# Editing a minibinder against a PilZ domain-containing protein

The target was a PilZ domain-containing protein from Thiotrichaceae.

Target sequence: MENEYPPRPPRKELLFYLNILDEKTHEPLGHLVNLSNEGMMIIITDKLSAFQKGQVKNVSLQLPDFDEFTKKFINLQVEIRWMKPDINPTLYRIGCYFVEINSDDLPIIKQVQDVLGF

Starting binder: SEAERKRDDFFRDFISKIRRIALESGLLPAEMEPLAEEMLEELKEQKEREVVEQAPEAEREKLRRDIEEISDNKLRVLKQHYRSEQKKVDAAAQ

Modelled complex:
């Protein structure tokens, strides 16, 4: 049976990982692995107890220091959708959907995909 | 096309490995740059044997050019990134 809605855009893997920080403290939370206009996956090394399925978190994505990016960070509100171990057992993969993105930052999410995606 | 798919597989393998090392190894960004160059050269030699030499002769030269062009472009982007990240490390140490 066909889905009535268009499929979600595929996520783009990135040429290099970007830092994900806690929005308030700016402490490193993990690394952005891939993203689409609707969500992202990150890798974390510790503090797994700080993440829970269904939780909404405010994070900052550190942008690369390239001429294409005039901001150093963008702030994202994400919902944790799933958590699973990586092949490296010291790492965990966290799948998220974007709950809130400033409308001015949507083009930047697209630009990260265009410049760094593959 | 078959050539484009083989080209994409080659590059995907390289990026997957280098990203993993950058995340897991503790190397400084300046140390990542020569490592990425070395790994890319080793992978290009491997793909010459496994992909290019196994392809129909008419496709081989195009495959070599495509691999070289993509390698040069993507290595340039990675070097720019690692150099920028090293500048941040250097600034923090002062």
């Amino acid at each position: 049976m066909e889905n009535e809605y268009p499929p979600r855009p595929p996520r783009k893997e990135l040429l290099f990982y970007l830092n994900i920080l806690d929005e308030k403290t700016h402490e490193p939370l993990g690394h952005l692995v891939n993203l689409s206009n609707e969500g992202m996956m990150i890798i974390i090394t510790d503090k797994l107890s700080a993440f829970q399925k269904g939780q909404v978190k405010n994070v900052s994505l550190q942008l690369p220091d390239f001429d294409e990016f005039t901001k150093k960070f963008i702030n994202l509100q994400v919902e944790i959708r799933w958590m699973k171990p990586d092949i490296n057992p010291t790492l965990y993969r966290i799948g998220c959907y974007f709950v809130e993105i400033n409308s001015d930052d949507l083009p930047i999410i697209k630009q990260v995909q265009d410049v760094l995606g593959f | 096309s078959e050539a484009e798919r083989k080209r994409d597989d080659f590059f995907r393998d390289f990026i997957s490995k280098i990203r993993r090392i950058a995340l897991e190894s503790g190397l400084l960004p300046a140390e990542m740059e020569p490592l990425a160059e070395e790994m890319l050269e080793e992978l290009k030699e491997q793909k010459e044997r496994e992909v290019v030499e196994q392809a129909p002769e008419a496709e081989r030269e195009k495959l070599r050019r495509d691999i070289e062009e993509i390698s040069d472009n993507k290595l340039r982007v990675l070097k720019q990134h690692y150099r920028s990240e090293q500048k941040k490390v250097d600034a923090a140490a002062q």

All structures and binding outcomes here are computer predictions, with designs judged by a model's score for the interface.

## Trial 1: F11→R

The edit F11→R replaced a phenylalanine in helix 1 of the binder that had no steady contact with the target. The variant was inferior by the score to the starting design, which remained the baseline. R11 found no lasting partner either, so the contacts did not explain the drop.

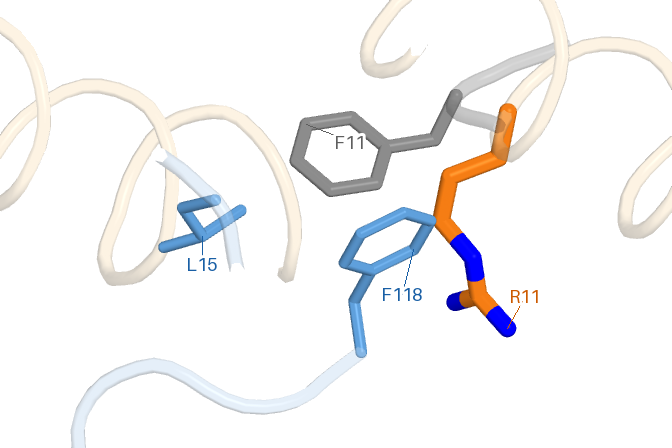
F11→R near target L15 and F118, with the old side chain in gray, the new one in orange and target residues in blue. Throughout, dashed lines are the polar contacts of just the one model drawn; only those that persist from model to model count as bonds in the text.

## Trial 2: R20→W

Binder R20, in helix 1, formed a salt bridge with target D86 while lying near the like charge of target R93. With R20→W, the design was far inferior by the score. The model could no longer place the binder reliably. Tryptophan is bulky and uncharged, and probably could not replace the pairing with D86.

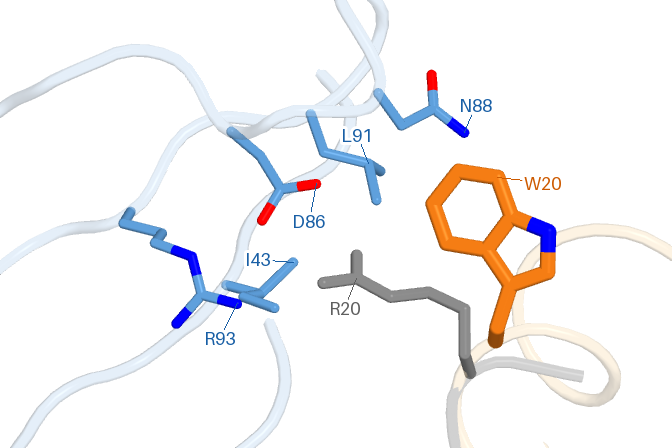
R20→W, laid onto the earlier design's pose, with target I43, D86, N88, L91 and R93.

## Trial 3: R20→K

R20→K put another positive side chain in place of the arginine paired with target D86. By the score, the result was far inferior to the baseline. K20 held no steady contact, binder L23 lost target H31 and I43, and binder S84 lost its hydrogen bond to target D65. Charge alone was apparently insufficient, and the site may need arginine's longer reach and broad guanidinium group.

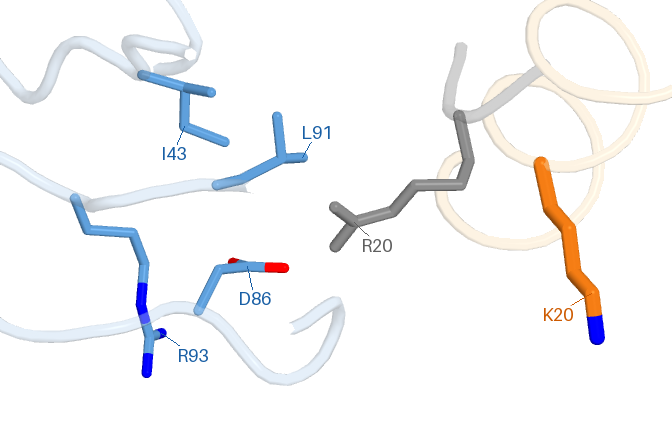
R20→K with target I43, D86, L91 and R93.

## Trial 4: R19→M

In helix 1, binder R19 made a salt bridge with target E13, hydrogen-bonded to the backbone of L14 and rested against L15, F16 and Y17. R19→M proved far inferior by the score. No dependable binding arrangement emerged. Methionine can mimic arginine's nonpolar stem but lacks its charged, hydrogen-bonding tip, which was probably essential here.

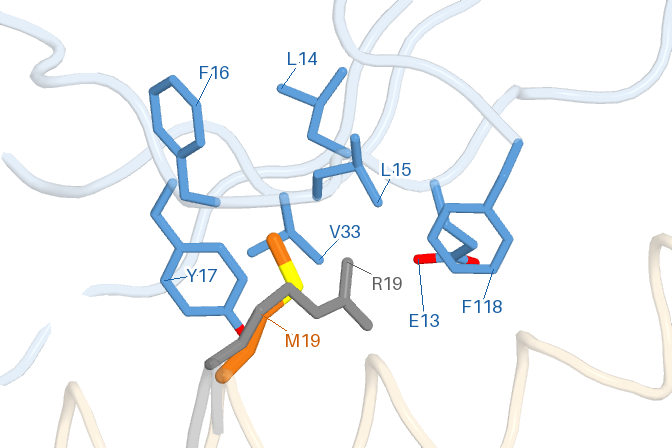
R19→M with target E13, L14, L15, F16, Y17, V33 and F118.

## Trial 5: I15→V

I15→V shortened a helix 1 side chain that lay against target L15 and F118. The score was essentially unchanged, and the baseline kept I15. Valine reached the same target residues, suggesting that a slightly smaller nonpolar group could cover this patch adequately.

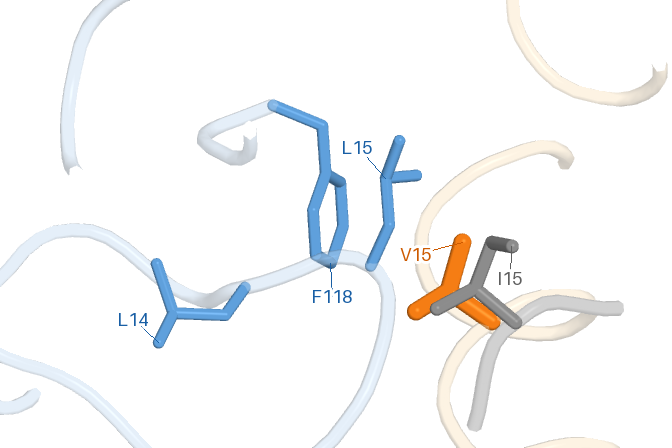
I15→V with target L14, L15 and F118.

## Trial 6: I15→D

I15→D introduced a negative charge where the binder's isoleucine met target L15 and F118. The score marked this variant as far inferior. Its placement on the target was uncertain. Unlike valine, aspartate would probably have to give up water against these nonpolar side chains with little in return.

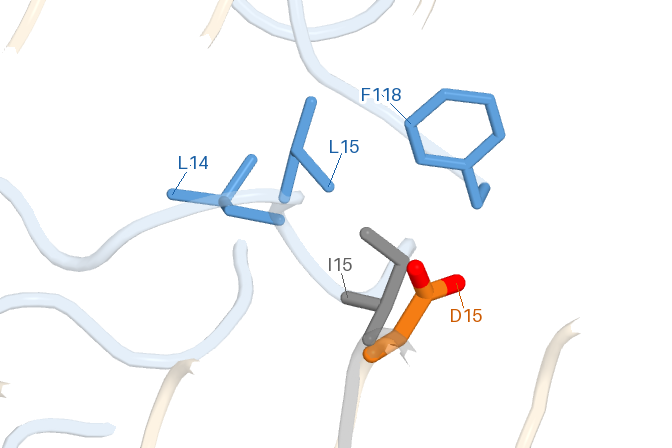
I15→D with target L14, L15 and F118.

## Trial 7: L23→F

Binder L23, in helix 1, nestled against target Y17, H31 and I43. L23→F came out about level with the baseline and was not kept. The phenylalanine retained those neighbors and also reached target L91. There seemed to be room for a ring, although the added contact brought no clear predicted gain.

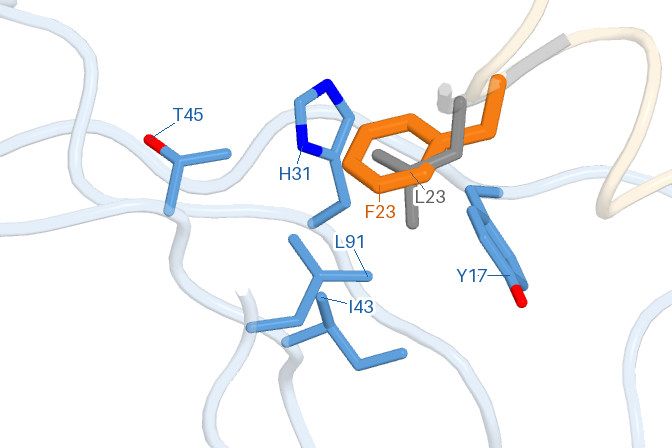
L23→F with target Y17, H31, I43, T45 and L91.

## Trial 8: L27→F

L27→F altered a binder loop residue with no lasting target contact. The score hardly moved, and L27 stayed. F27 also made no steady contact, so the larger side chain probably had nothing on the target within reach.

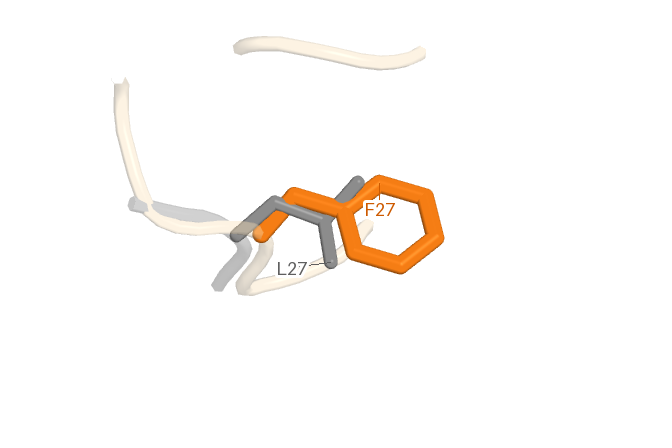
L27→F, with no target residue close enough to be drawn.

## Trial 9: L23→S

L23→S placed a small polar group where the binder's leucine touched target Y17, H31 and I43. This design was inferior by the score.

S23 held no steady contact. Binder R19 lost its packing with target L15 and F16, and R20 lost its bridge to target D86. Meanwhile, binder R12 gained a salt bridge with target E13, and K74 a hydrogen bond to the backbone of target G117. Nonpolar bulk at position 23, whether leucine or phenylalanine, seemed to help seat the helix.

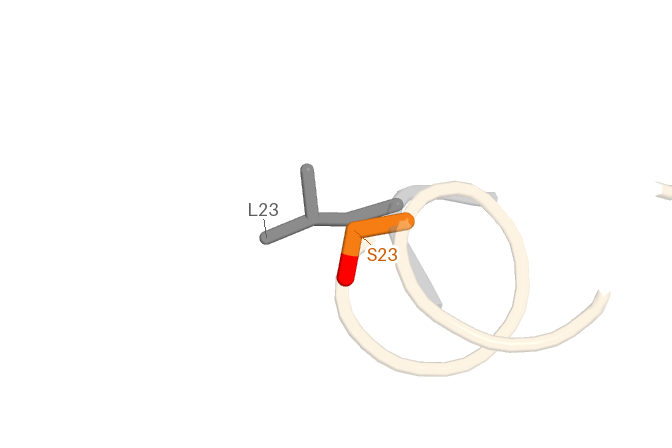
L23→S, with the old binder laid onto the new pose and no target residue close enough to be drawn.

## Trial 10: L78→A

Binder L78, in helix 3, only grazed target L15 and F16. After L78→A, the design was far inferior by the score. Alanine just brushed F16, binder L23 lost target I43, and binder K74 gained a hydrogen bond to the backbone of target G117. These modest shifts did not account for so large a drop. The leucine's bulk may have supported the binder's helices or filled space at the interface.

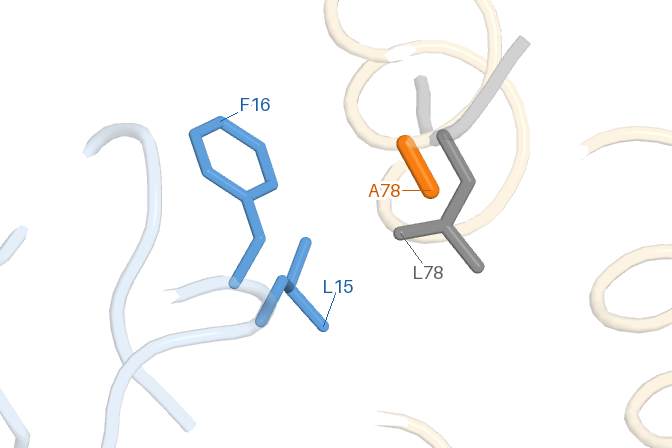
L78→A with target L15 and F16.

## Trial 11: H81→Y

H81→Y exchanged rings at a helix 3 position lying against target F16 and F66. The variant and the baseline were comparable by the score, so H81 remained. Tyrosine kept those contacts, reached target P64 and hydrogen-bonded to the backbone of target Y17. Either ring appeared to suit this aromatic patch, and the extra interactions gave no evident advantage.

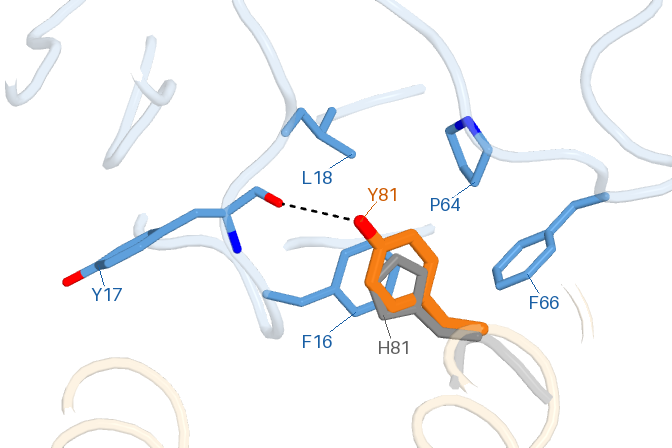
H81→Y with target F16, Y17, L18, P64 and F66.

## Trial 12: V77→A

Binder V77, in helix 3, sat against target L15 and F66. V77→A made little difference to the score and was not carried forward. Alanine only skimmed target L15, F16 and F66. Binder H81 lost F66, while Q80 gained a hydrogen bond to the backbone of target D65. Either that bond offset the looser packing or the valine had contributed little.

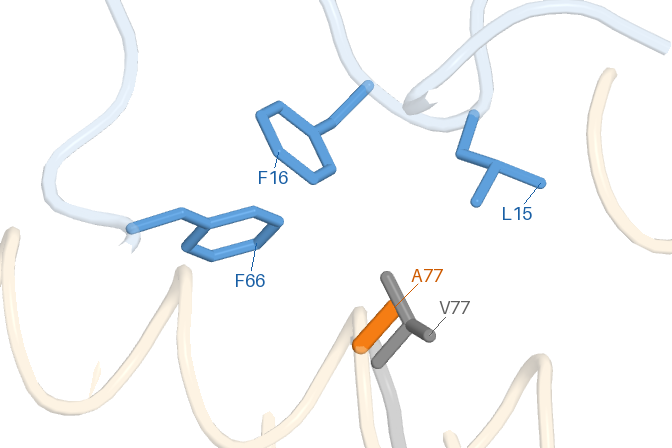
V77→A with target L15, F16 and F66.

## Trial 13: E24→P

E24→P replaced a helix 1 glutamate that hydrogen-bonded to target N88. By the score, the proline variant was far inferior. The model found no convincing way to dock it. Proline lacks a backbone amide hydrogen and may have distorted the helix carrying binder R19, R20 and L23. The trial could not separate that effect from the loss of the bond to N88.

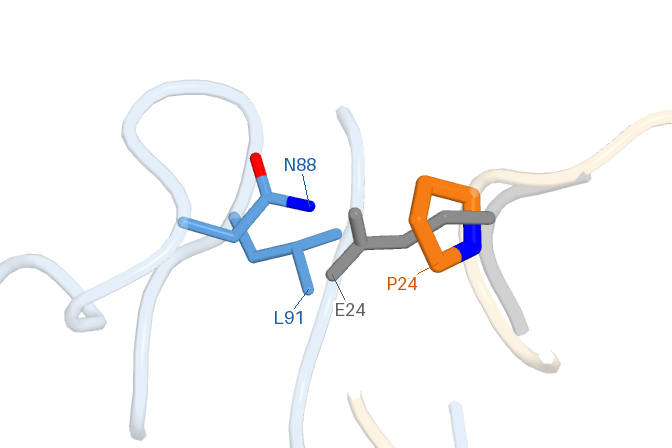
E24→P with target N88 and L91.

## Trial 14: L78→Y

L78→Y put a larger, aromatic side chain where the binder's leucine lightly touched target L15 and F16. The variant was superior by the score and became the baseline.

Y78 packed against both residues and hydrogen-bonded to the backbone of target L15. Binder R19 gained contact with target F118, while V77 lost target L15. Taken with the alanine result, this suggested that the position rewarded bulk, with tyrosine also supplying a polar partner for the loop's backbone.

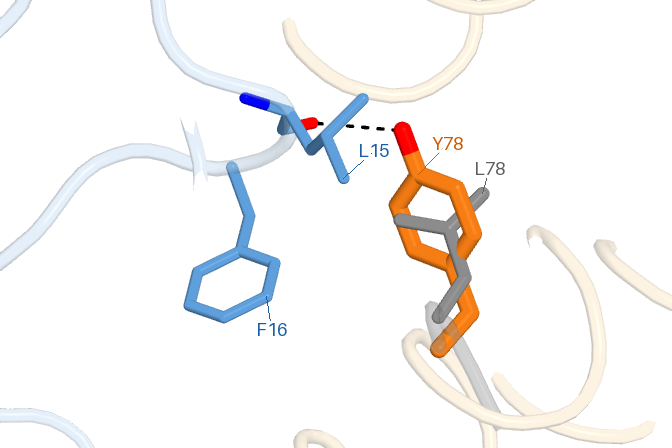
L78→Y with target L15 and F16.

## Trial 15: R19→F

In the new baseline, binder R19 bridged to target E13, bonded to the backbone of L14 and touched L15, F16, Y17 and F118. R19→F gave a design far inferior by the score. No trustworthy complex was predicted. As with methionine, a nonpolar side chain apparently could not replace arginine's polar bonds, even among aromatic neighbors.

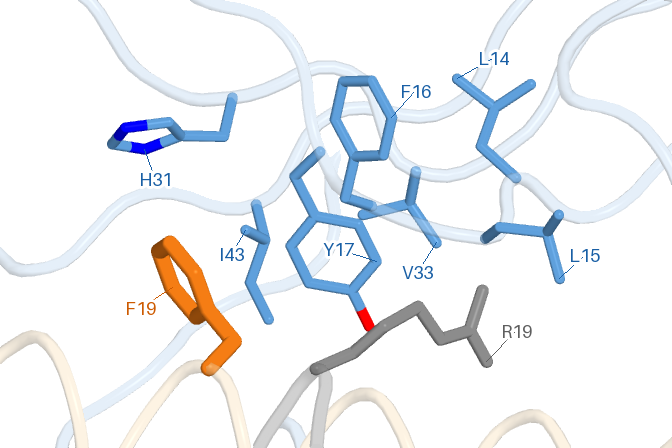
R19→F with target L14, L15, F16, Y17, H31, V33 and I43.

## Trial 16: R12→L

Binder R12, in helix 1, leaned against target F118. With R12→L added to Y78, the design was superior by the score and took over as the baseline.

L12 touched target E13 as well as F118. Binder F11 and K74 also gained contact with F118, and R19 added a hydrogen bond to the backbone of target V33. In exchange, R19 lost F118 and binder L23 lost target I43. Leucine probably gave the F118 ring a more nonpolar setting and let neighboring side chains close around it.

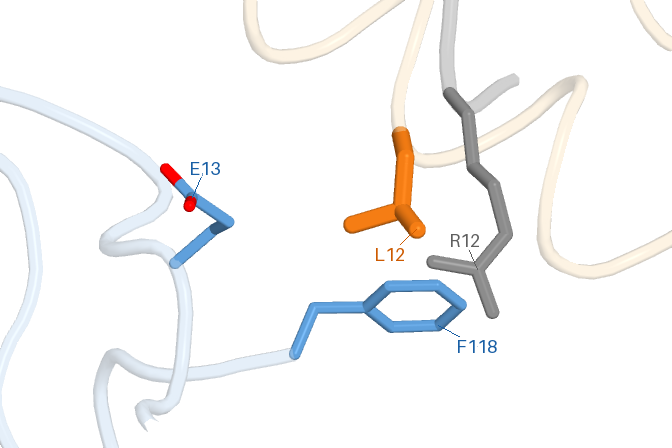
R12→L with target E13 and F118.

## Trial 17: L23→W

L23→W enlarged a binder side chain that now touched target Y17 and H31. The score showed no real change, and leucine was retained. Tryptophan kept those contacts and extended to target I43 and T45. Binder K74 gained a hydrogen bond to the backbone of target G117, and R20 no longer sat close to target R93. As with phenylalanine, bulk beyond leucine seemed tolerated but unrewarded.

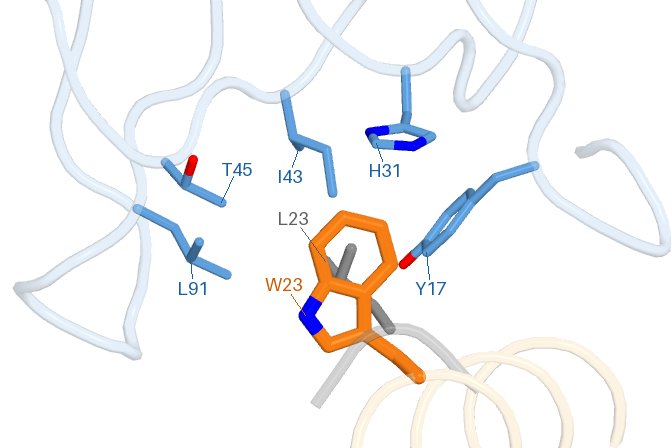
L23→W with target Y17, H31, I43, T45 and L91.

## Trial 18: E57→P

Binder E57, assigned to helix 3, had no steady target contact. E57→P left the design on a par with the baseline and was not adopted. P57 made no lasting contact either, although binder K88 lost a salt bridge with target D65. Proline was perhaps tolerated because this position lay away from the binding face.

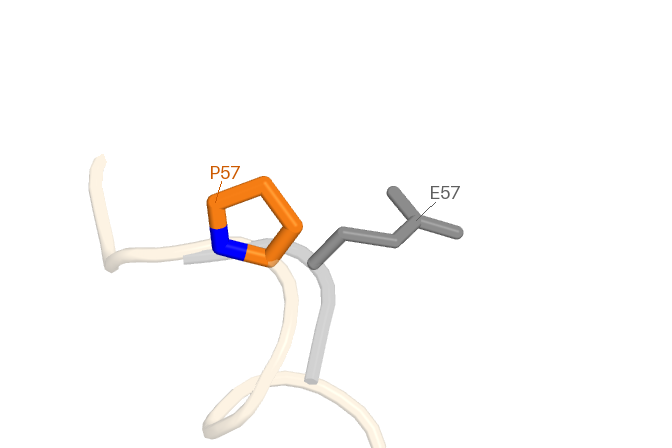
E57→P, with no target residue close enough to be drawn.

## Trial 19: S84→E

S84→E replaced a helix 3 serine that hydrogen-bonded to target D65. The outcome was about even by the score, and S84 stayed. Glutamate lost that bond and brought a like charge near D65. The absence of a clear penalty suggested that this contact mattered little, perhaps because water could screen the charges.

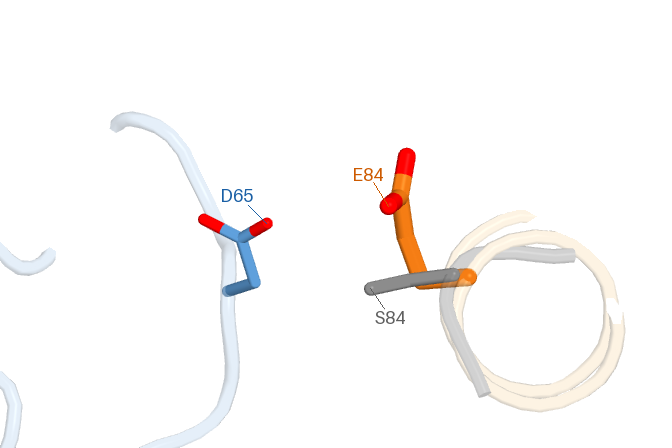
S84→E with target D65.

## The final design

The best design carried L78→Y and R12→L. It was far superior to the starting binder by the score, and its interface was predicted with confidence.

Final binder: SEAERKRDDFFLDFISKIRRIALESGLLPAEMEPLAEEMLEELKEQKEREVVEQAPEAEREKLRRDIEEISDNKLRVYKQHYRSEQKKVDAAAQ

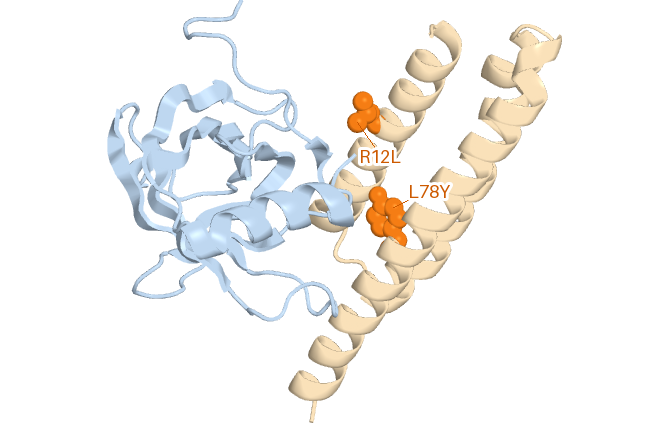
The final complex, with the target in pale blue, the binder in pale orange and the side chains that differ from the start as orange spheres.

## What this target wants from a binder

The predictions favored arginine at binder positions 19 and 20. R19 paired with target E13 and bonded to the backbone of L14 and V33, and neither methionine nor phenylalanine could stand in for it. R20 paired with target D86, where even lysine was a poor substitute.

Around those arginines, the model preferred nonpolar packing. Leucine was better than arginine at binder position 12, beside target F118, and isoleucine or valine suited position 15, against target L15 and F118. Position 23, facing target Y17 and H31, accepted leucine, phenylalanine or tryptophan. On helix 3, tyrosine was the best residue tried at position 78, where it both packed against target L15 and bonded to its backbone. Position 81 took histidine or tyrosine against target F16 and F66, while positions 27, 57, 77 and 84 tolerated the edits tried.

The predictions argued against replacing R19 or R20, placing aspartate at position 15, shrinking position 23 or 78 to a small residue, and introducing arginine at 11 or proline at 24. Extra contacts alone did not ensure better predicted binding. The gains came from a closer fit around target F118 and the loop carrying target L15 and F16, with both arginines left in place.